# Substitutions in an antibody Fv against ribosomal protein uL23

Target, bacterial large ribosomal subunit protein uL23: MINDHRILRGPLLTEKANIQLDVDGKVVFKVDPKANKIEIKKAVEKMFDVKVKHVHTTNMHGKQKRVGRFTGFTNDWKKAYVTLSEGEINFADQL

Starting antibody Fv: VH: QVQLKESGPGILQPSQTLSLTCSFSGFSLDEMGVTLSWIRQPSGKGLEWLAHIMWGDFEVYNPSLKSRLKISKDTSNNQVFLKITSVDTADTATYYCVQTKTDYWGQGTSVTVSS VL: DIVLTQSPGSLAVSLGQRATISCRASESLKFKNRNALHWYQQKPGQPPKLLIYRASNRASGIPDRFSGSGSRTDFTLTINPVEADDVATYYCQQSRELPWTFGAGTKLEIK

Here is the predicted structure of the unmutated complex.
């Protein structure tokens, strides 16, 4: 559902892209691993008032962690490469 | 209610590492769109942005200082940290942590690098 | 990096008169339909306090004698009428891109 605020989990812009602020209309997000491309597109368009051309996703494995004698894994996550067709996203402007 | 408080060493010597802590309440760093920033101000001078940490653990640094800066967080204890390596007298300033979405600033912590 | 040039560096104004502070950006600060230029007031011994955001919007609790105007590269903070409590240094700041940059400041004094 597009009103699920948990689809987008944070930006993953490279430092170059972040400094240049979406120069080529390409942005990267950490997203809910269960989110599909249609849900990601809708969430980005709604949150940033932009138009998305396409979304490419990559599943990322959780990292191994050790707590005392026990070994576990952090949660898996999904990386979304979002190409914009209209508008821009400005992570510098927090207001 | 948002509150932020900086703490640091007060005085240190050139070449040491400056370690700063921002303790905060009234928000979580895991909330969507939340950013916490470090800004410094030498006495009687202007403001310089250093770094911020964004929701999703994204760290951004002022390029002119990037090789010396490390920002990190401890979400369970509501703290953000900044380290500045190899300090010199030019790093003497008041250091602020800022929750930028809401314009809440800490009172600042004064740092002097004495020769 | 976007350079913000404030003028004047300092200014002395009589009580009840108008103060005008300029901020010029080296690149356009326009993002969509808004300008990412903000004005802060800083009194001695205090952190900066937001006065005006997005060029012309007063922050919460800021009296209407503070106003902002301008667009793209040329911005103005106006204080009218000036009161004794307005003795401070005023900074413009841009959030159009990282790194955030600030103007050098304008110190306002009462004559």
């Amino acid at each position: 559902m597009i009103n699920d605020h948990r689809i987008l989990r944070g930006p993953l812009l490279t430092e170059k892209a972040n400094i240049q602020l979406d120069v080529d209309g390409k942005v990267v997000f950490k997203v809910d691993p269960k989110a599909n491309k249609i849900e990601i597109k809708k969430a980005v368009e709604k949150m940033f008032d932009v138009k998305v051309k396409h979304v490419h996703t990559t599943n990322m494995h959780g990292k191994q962690k050790r707590v005392g004698r026990f070994t576990g894994f952090t949660n898996d996550w999904k990386k979304a490469y979002v190409t914009l067709s209209e508008g821009e996203i400005n992570f510098a402007d927090q207001l | 209610q948002v509150q932020l408080k900086e703490s640091g060493p007060g005085i240190l010597q050139p070449s040491q590492t400056l370690s700063l802590t921002c303790s905060f309440s009234g928000f979580s760093l895991d909330e969507m769109g939340v950013t916490l920033s470090w800004i410094r101000q030498p006495s009687g001078k202007g403001l310089e942005w250093l770094a911020h940490i964004m929701w999703g653990d994204f760290e951004v640094y002022n390029p002119s200082l990037k090789s010396r800066l490390k920002i990190s967080k401890d979400t369970s204890n509501n703290q953000v940290f900044l380290k500045i390596t190899s300090v010199d007298t030019a790093d003497t300033a008041t250091y602020y942590c800022v929750q930028t979405k809401t314009d809440y600033w800490g009172q600042g912590t004064s740092v002097t690098v004495s020769s | 990096d976007i350079v913000l040039t404030q003028s004047p560096g300092s200014l002395a104004v009589s009580l009840g008169q108008r103060a005008t502070i300029s901020c010029r950006a080296s690149e356009s600060l326009k993002f969509k339909n808004r300008n990412a230029l903000h004005w802060y007031q800083q009194k001695p011994g205090q952190p900066p306090k937001l006065l005006i955001y997005r060029a012309s919007n007063r922050a919460s609790g800021i009296p209407d004698r503070f106003s902002g105007s301008g667009s793209r590269t040329d911005f103005t903070l106006t204080i009218n009428p000036v009161e004794a409590d307005d003795v401070a240094t005023y900074y413009c700041q841009q959030s159009r891109e990282l790194p955030w940059t600030f103007g050098a400041g304008t110190k306002l004094e009462i004559k």

The site on uL23 includes a largely nonpolar patch around Pro11, Met47 and Phe91, and the C-terminal stretch from Glu88 to Leu95. At the start, the heavy chain (HC) covers the patch, while the light chain (LC) mainly meets that tail. Binder residues are marked HC or LC and numbered sequentially along each chain.

The structures and the effect of each substitution are inferred from computer predictions, not measured. Each design is compared with its parent, the best design up to that point.

## HC p.Val60Leu

From what the model says, HC p.Val60Leu likely has no effect on binding. In CDR-H2, the valine only grazes target Asn18, and the longer leucine only grazes target Leu13. LC Trp100 gains packing against target Gln94, with no evident benefit. The starting Fv remains the parent.

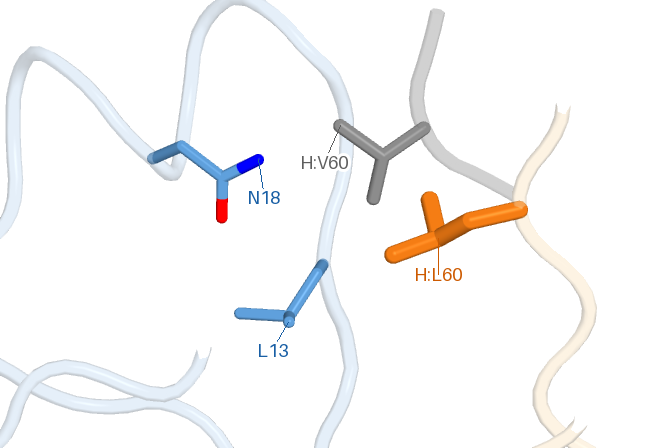
HC p.Val60Leu, with the old side chain in gray, the new one in orange, and target Leu13 and Asn18 in blue. Only one of the repeated predictions is pictured each time, with dashes for its possible hydrogen bonds; the description keeps to bonds found in a majority of the models.

## HC p.Lys101Arg

For the HC p.Lys101Arg variant, predicted binding persists essentially unchanged. Both side chains at this CDR-H3 position are long and positive, and both merely brush target Gln94 and Leu95. The substitution is not kept.

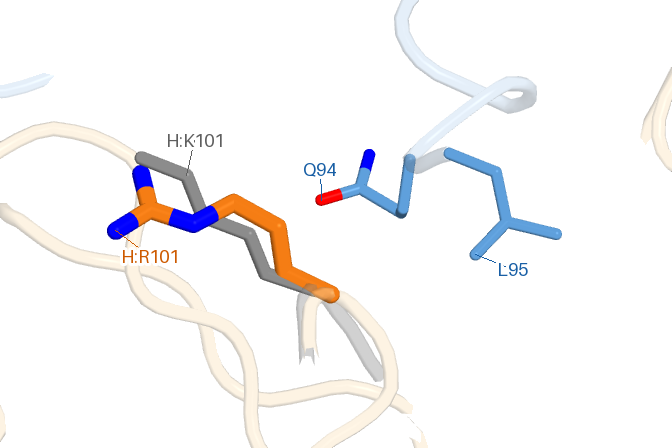
HC p.Lys101Arg near target Gln94 and Leu95, with the old binder laid onto the new pose.

## HC p.Tyr61His

HC p.Tyr61His is expected to leave the Fv binding about as tightly as before. Neither ring makes lasting contact with the target from this CDR-H2 position, which may be why the exchange matters little. The parent stays.

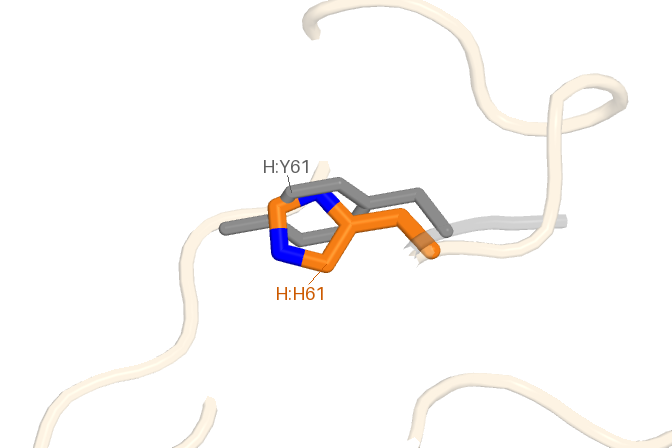
HC p.Tyr61His, with the old binder laid onto the new pose and no target residue close enough to draw.

## LC p.Pro99Val

Once LC p.Pro99Val is in the sequence, predicted affinity is higher. The CDR-L3 proline has no stable partner on the target, whereas valine rests against target Asn18. Salt bridges also form from LC Lys32, Arg34 and Arg54 to target Asp22, Glu88 and Asp93, respectively. Meanwhile, the backbones of LC Ser95 and Arg96 lose hydrogen bonds to target Asp93 and Asn90.

Proline restricts the backbone, so replacing it may let the light chain settle differently against these acidic residues. This design becomes the parent.

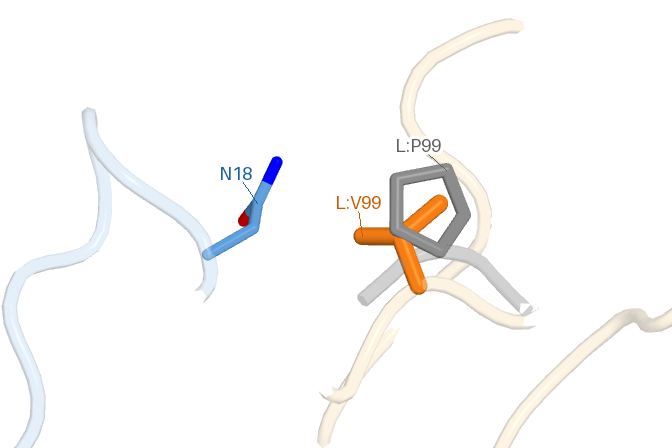
LC p.Pro99Val beside target Asn18, with the old binder laid onto the new pose.

## HC p.Trp55Phe

The predicted call for HC p.Trp55Phe is greatly enhanced binding. The CDR-H2 tryptophan lies against target Leu8, Arg9, Gly10, Pro11, Phe29, Met47, Phe48 and Phe91, and phenylalanine keeps all but the last. HC Asp57 gains a backbone-to-backbone hydrogen bond with target Arg9, and LC Leu98 reaches target Phe91. LC Phe31 and Lys32 give up packing on target Ile89 and Glu88.

The smaller ring plausibly fits this nonpolar patch better, letting the loop approach closely enough to pair backbones. The substitution is carried forward alongside LC Val99.

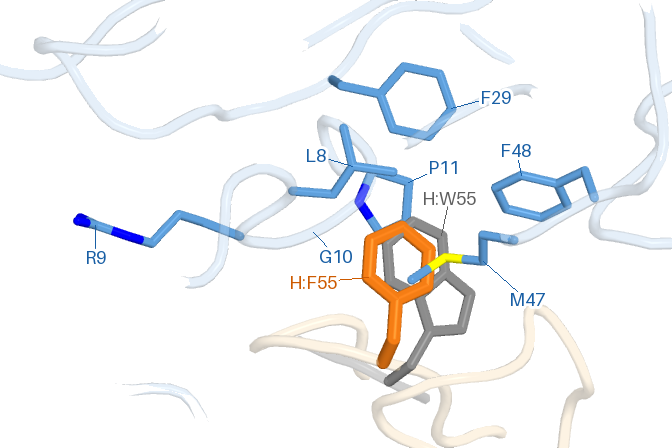
HC p.Trp55Phe among target Leu8, Arg9, Gly10, Pro11, Phe29, Met47 and Phe48.

## HC p.Val60Leu on the current parent

Predicted affinity for the HC p.Val60Leu variant goes up this time. In this parent the valine has no consistent target contact, but leucine reaches target Asn18, and LC Val99 regains its packing on that residue.

The intervening substitutions may have positioned CDR-H2 so that the extra length is useful. A substitution that is neutral in one background can thus be worth retesting in another. HC Leu60 joins HC Phe55 and LC Val99 in the parent.

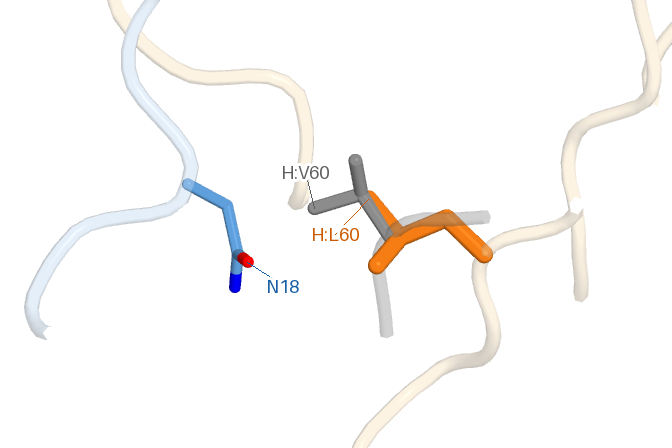
HC p.Val60Leu beside target Asn18.

## HC p.Phe58Val

According to the model, HC p.Phe58Val likely diminishes binding. The CDR-H2 phenylalanine spans target Pro11 and Leu13, while valine reaches only Pro11. HC Leu60 picks up target Leu13, but HC Phe55 loses its packing on target Arg9. The backbone pairings of HC Gly33 with target Met47 and HC Asp57 with target Arg9 also disappear, suggesting that the ring helps seat both loops. The parent stays.

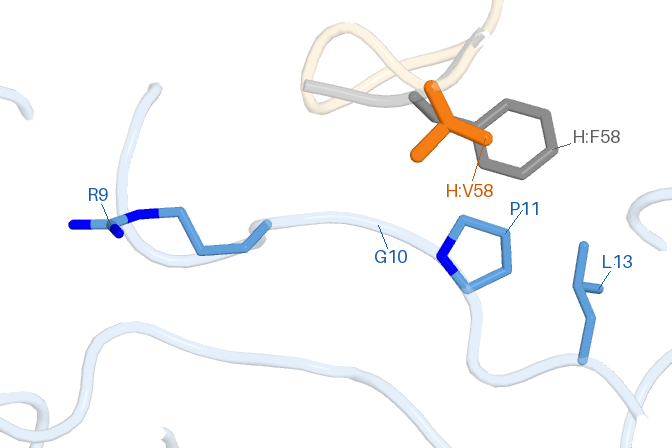
HC p.Phe58Val near target Arg9, Gly10, Pro11 and Leu13.

## HC p.Phe55Ser

For the HC p.Phe55Ser variant, modelled binding deteriorates sharply. In the parent, this ring contacts the whole nonpolar patch, including target Phe91. With serine, the model cannot place the Fv reliably, so the new contacts are unknown. A small polar side chain presumably leaves the patch poorly covered. HC Phe55 is retained.

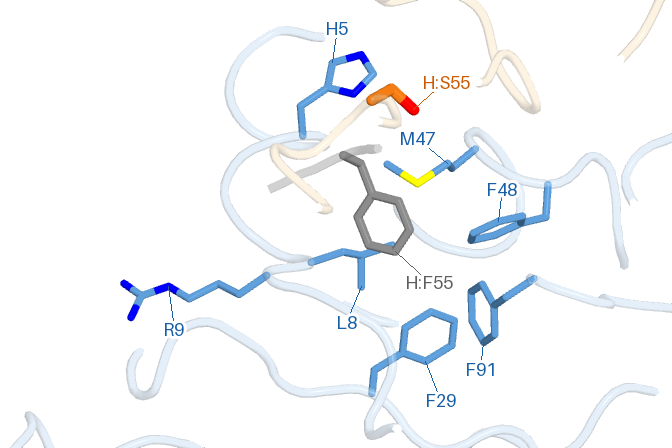
HC p.Phe55Ser with target His5, Leu8, Arg9, Phe29, Met47, Phe48 and Phe91.

## HC p.Asp57Tyr

HC p.Asp57Tyr is predicted to leave the Fv binding far less tightly. The CDR-H2 aspartate holds target Arg9 through both a salt bridge and a backbone pairing. Tyrosine lies against that arginine and hydrogen-bonds to its backbone, but cannot complement its charge.

The pose shifts, and HC Gly33 and Thr35 lose their backbone hydrogen bonds to the target. New packing elsewhere, including HC Met32 on target Met47, apparently does not compensate. The substitution is dropped.

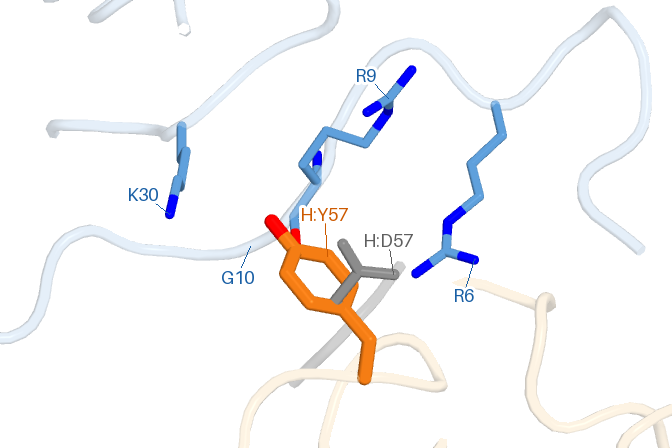
HC p.Asp57Tyr near target Arg6, Arg9, Gly10 and Lys30.

## LC p.Glu97Gln

With LC p.Glu97Gln in the sequence, computed affinity is lower. The CDR-L3 glutamate rests on target Ala17, whereas glutamine only skims target Ala92. LC Ala36 gains contact with target Asp93, but HC Leu60 leaves target Asn18, LC Leu50 leaves target Leu95, and the bridge from LC Lys32 to target Asp22 breaks.

The glutamate has no salt bridge to the target, so the contacts do not show why its charge would matter. The parent is unchanged.

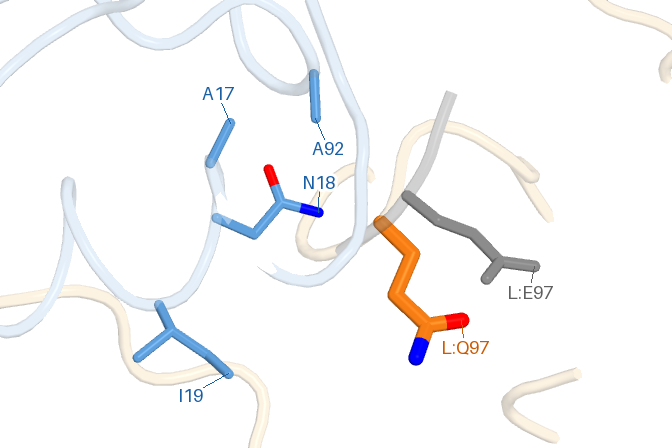
LC p.Glu97Gln near target Ala17, Asn18, Ile19 and Ala92.

## HC p.Gly33Tyr

For HC p.Gly33Tyr, the prediction is reduced binding. This CDR-H1 glycine uses its backbone to hydrogen-bond with target Met47 and Gln94. Tyrosine instead packs against target Met47, Phe48, Phe91 and Gln94 and bonds to the backbone of target Asn90. The light chain loses its bridge to target Asp22 and hydrogen bonds to the backbones of target Asp93 and Asn18.

The added bulk probably costs a close backbone approach that is worth more than the new packing. The glycine stays.

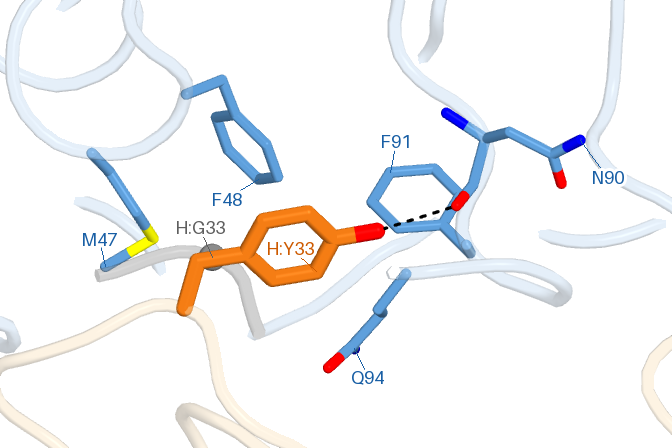
HC p.Gly33Tyr among target Met47, Phe48, Asn90, Phe91 and Gln94.

## LC p.Arg96Asn

Predicted affinity for the LC p.Arg96Asn variant stays about the same. The CDR-L3 arginine lies against target Ile19, while the shorter asparagine hardly reaches target Asn18. Some contacts with target Asn18 and Asp93 are lost elsewhere, but HC Asp30 and Asp57 gain salt bridges to target Arg6 and Lys30, respectively. These changes may cancel out. The substitution is not kept.

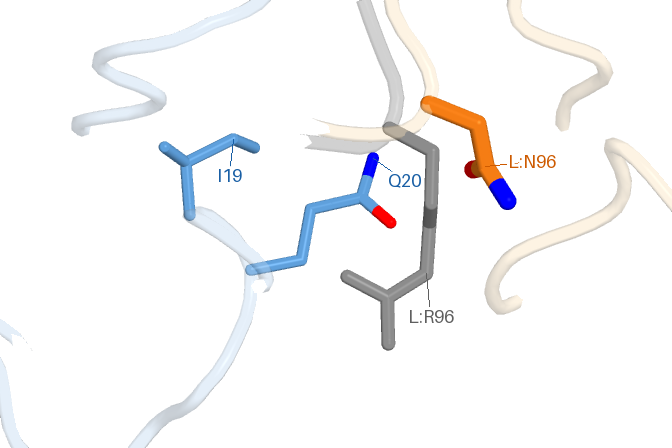
LC p.Arg96Asn near target Ile19 and Gln20.

## HC p.Phe55Leu

The model indicates that HC p.Phe55Leu likely diminishes binding severely. As with serine, no dependable pose emerges to compare with the broad packing of phenylalanine. Leucine is nonpolar, so hydrophobicity alone seems insufficient: the patch appears to favor the size and flat face of an aromatic ring. The parent stays.

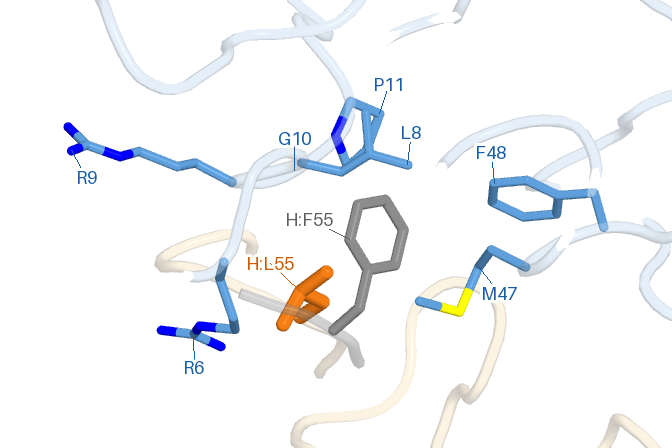
HC p.Phe55Leu with target Arg6, Leu8, Arg9, Gly10, Pro11, Met47 and Phe48.

## LC p.Arg54Asn

For the LC p.Arg54Asn variant, binding is expected to deteriorate. The CDR-L2 arginine forms a salt bridge with target Asp93 and a hydrogen bond to its backbone. Asparagine, shorter and neutral, makes only glancing contact with target Asp93 and Leu95.

The pose moves, and HC Gly33 and Thr35 lose their hydrogen bonds to target Gln94, although HC Thr35 finds the backbone of target Phe91. The arginine may hold the target's tail in place for both chains, and it is retained.

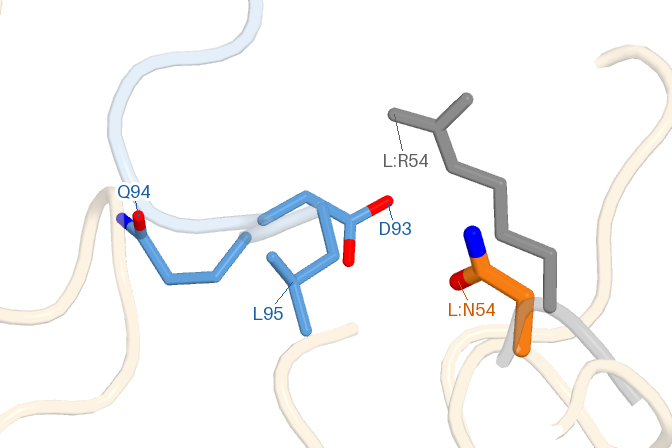
LC p.Arg54Asn beside target Asp93, Gln94 and Leu95.

## HC p.Asp30Ser

In the prediction, HC p.Asp30Ser leaves the Fv binding about as tightly as its parent. The CDR-H1 aspartate leans on target His5, while serine just brushes target Met47. LC Val99 also loses its packing on target Asn18. Neither lost contact appears essential here, and the parent stays.

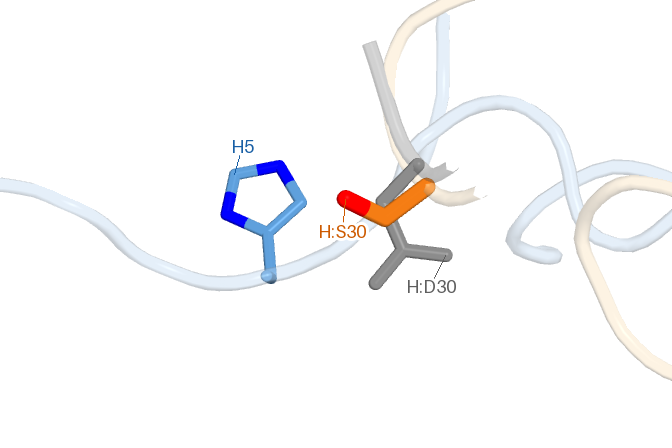
HC p.Asp30Ser beside target His5.

## HC p.Asp57Gly

Once HC p.Asp57Gly is in the sequence, predicted affinity is much lower. Glycine keeps neither the salt bridge nor the backbone pairing with target Arg9. HC Phe55 also loses contact with that arginine, and HC Gly33 loses its bond to target Met47.

Both glycine and tyrosine fare badly here, which points to the missing carboxylate as a likely common cause. The substitution is dropped.

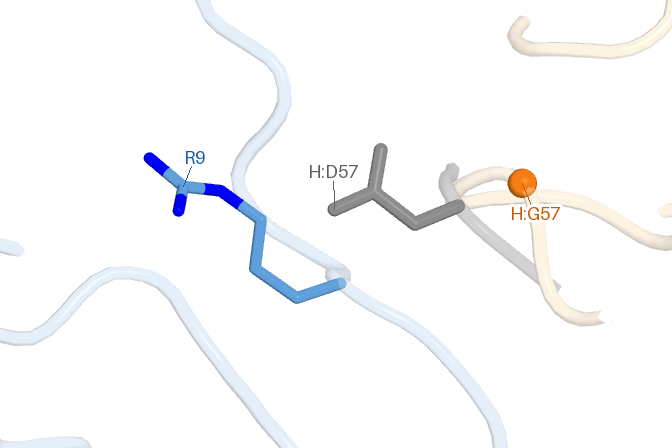
HC p.Asp57Gly beside target Arg9.

## HC p.Trp55Phe/p.Val60Leu with LC p.Pro99Val

The best design overall carries these three substitutions: VH: QVQLKESGPGILQPSQTLSLTCSFSGFSLDEMGVTLSWIRQPSGKGLEWLAHIMFGDFELYNPSLKSRLKISKDTSNNQVFLKITSVDTADTATYYCVQTKTDYWGQGTSVTVSS VL: DIVLTQSPGSLAVSLGQRATISCRASESLKFKNRNALHWYQQKPGQPPKLLIYRASNRASGIPDRFSGSGSRTDFTLTINPVEADDVATYYCQQSRELVWTFGAGTKLEIK

It is predicted to bind far better than the starting Fv, although confidence in the modelled interface is only moderate.

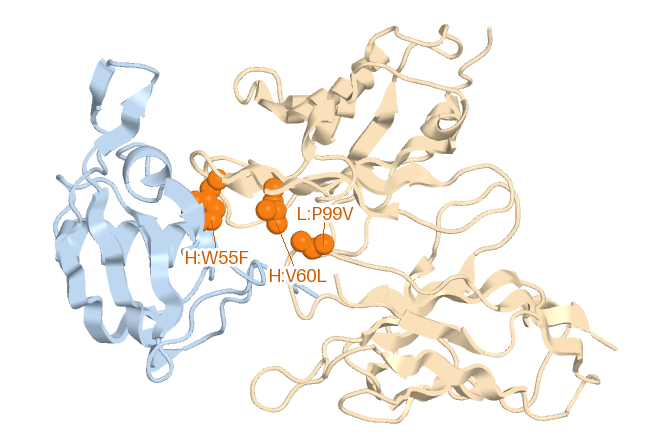
The final complex, with the target in pale blue, the binder in pale orange, and the side chains changed by HC p.Trp55Phe/p.Val60Leu and LC p.Pro99Val as orange spheres.

## What uL23 wants from a binder

The predictions favor an interface centered on CDR-H2. HC position 55 suits a compact aromatic ring against the target's nonpolar patch: phenylalanine does much better than tryptophan, leucine or serine. Nearby, the model prefers the negative charge of HC Asp57 opposite target Arg9, and the ring of HC Phe58 across target Pro11 and Leu13.

Around this core, the predictions favor HC Gly33 for close backbone contact and the long, positive LC Arg54 for target Asp93. Near target Asn18 they favor the aliphatic LC Val99 and HC Leu60, with the leucine helping only in the background containing HC Phe55 and LC Val99. LC Glu97 is preferred to glutamine, for unclear reasons.

The substitutions tried at HC positions 30, 61 and 101 and LC position 96 make little predicted difference. The changes to avoid, according to the model, are removing the aromatic rings at HC 55 and 58, neutralizing the partners of target Arg9 and Asp93, and adding bulk at HC 33.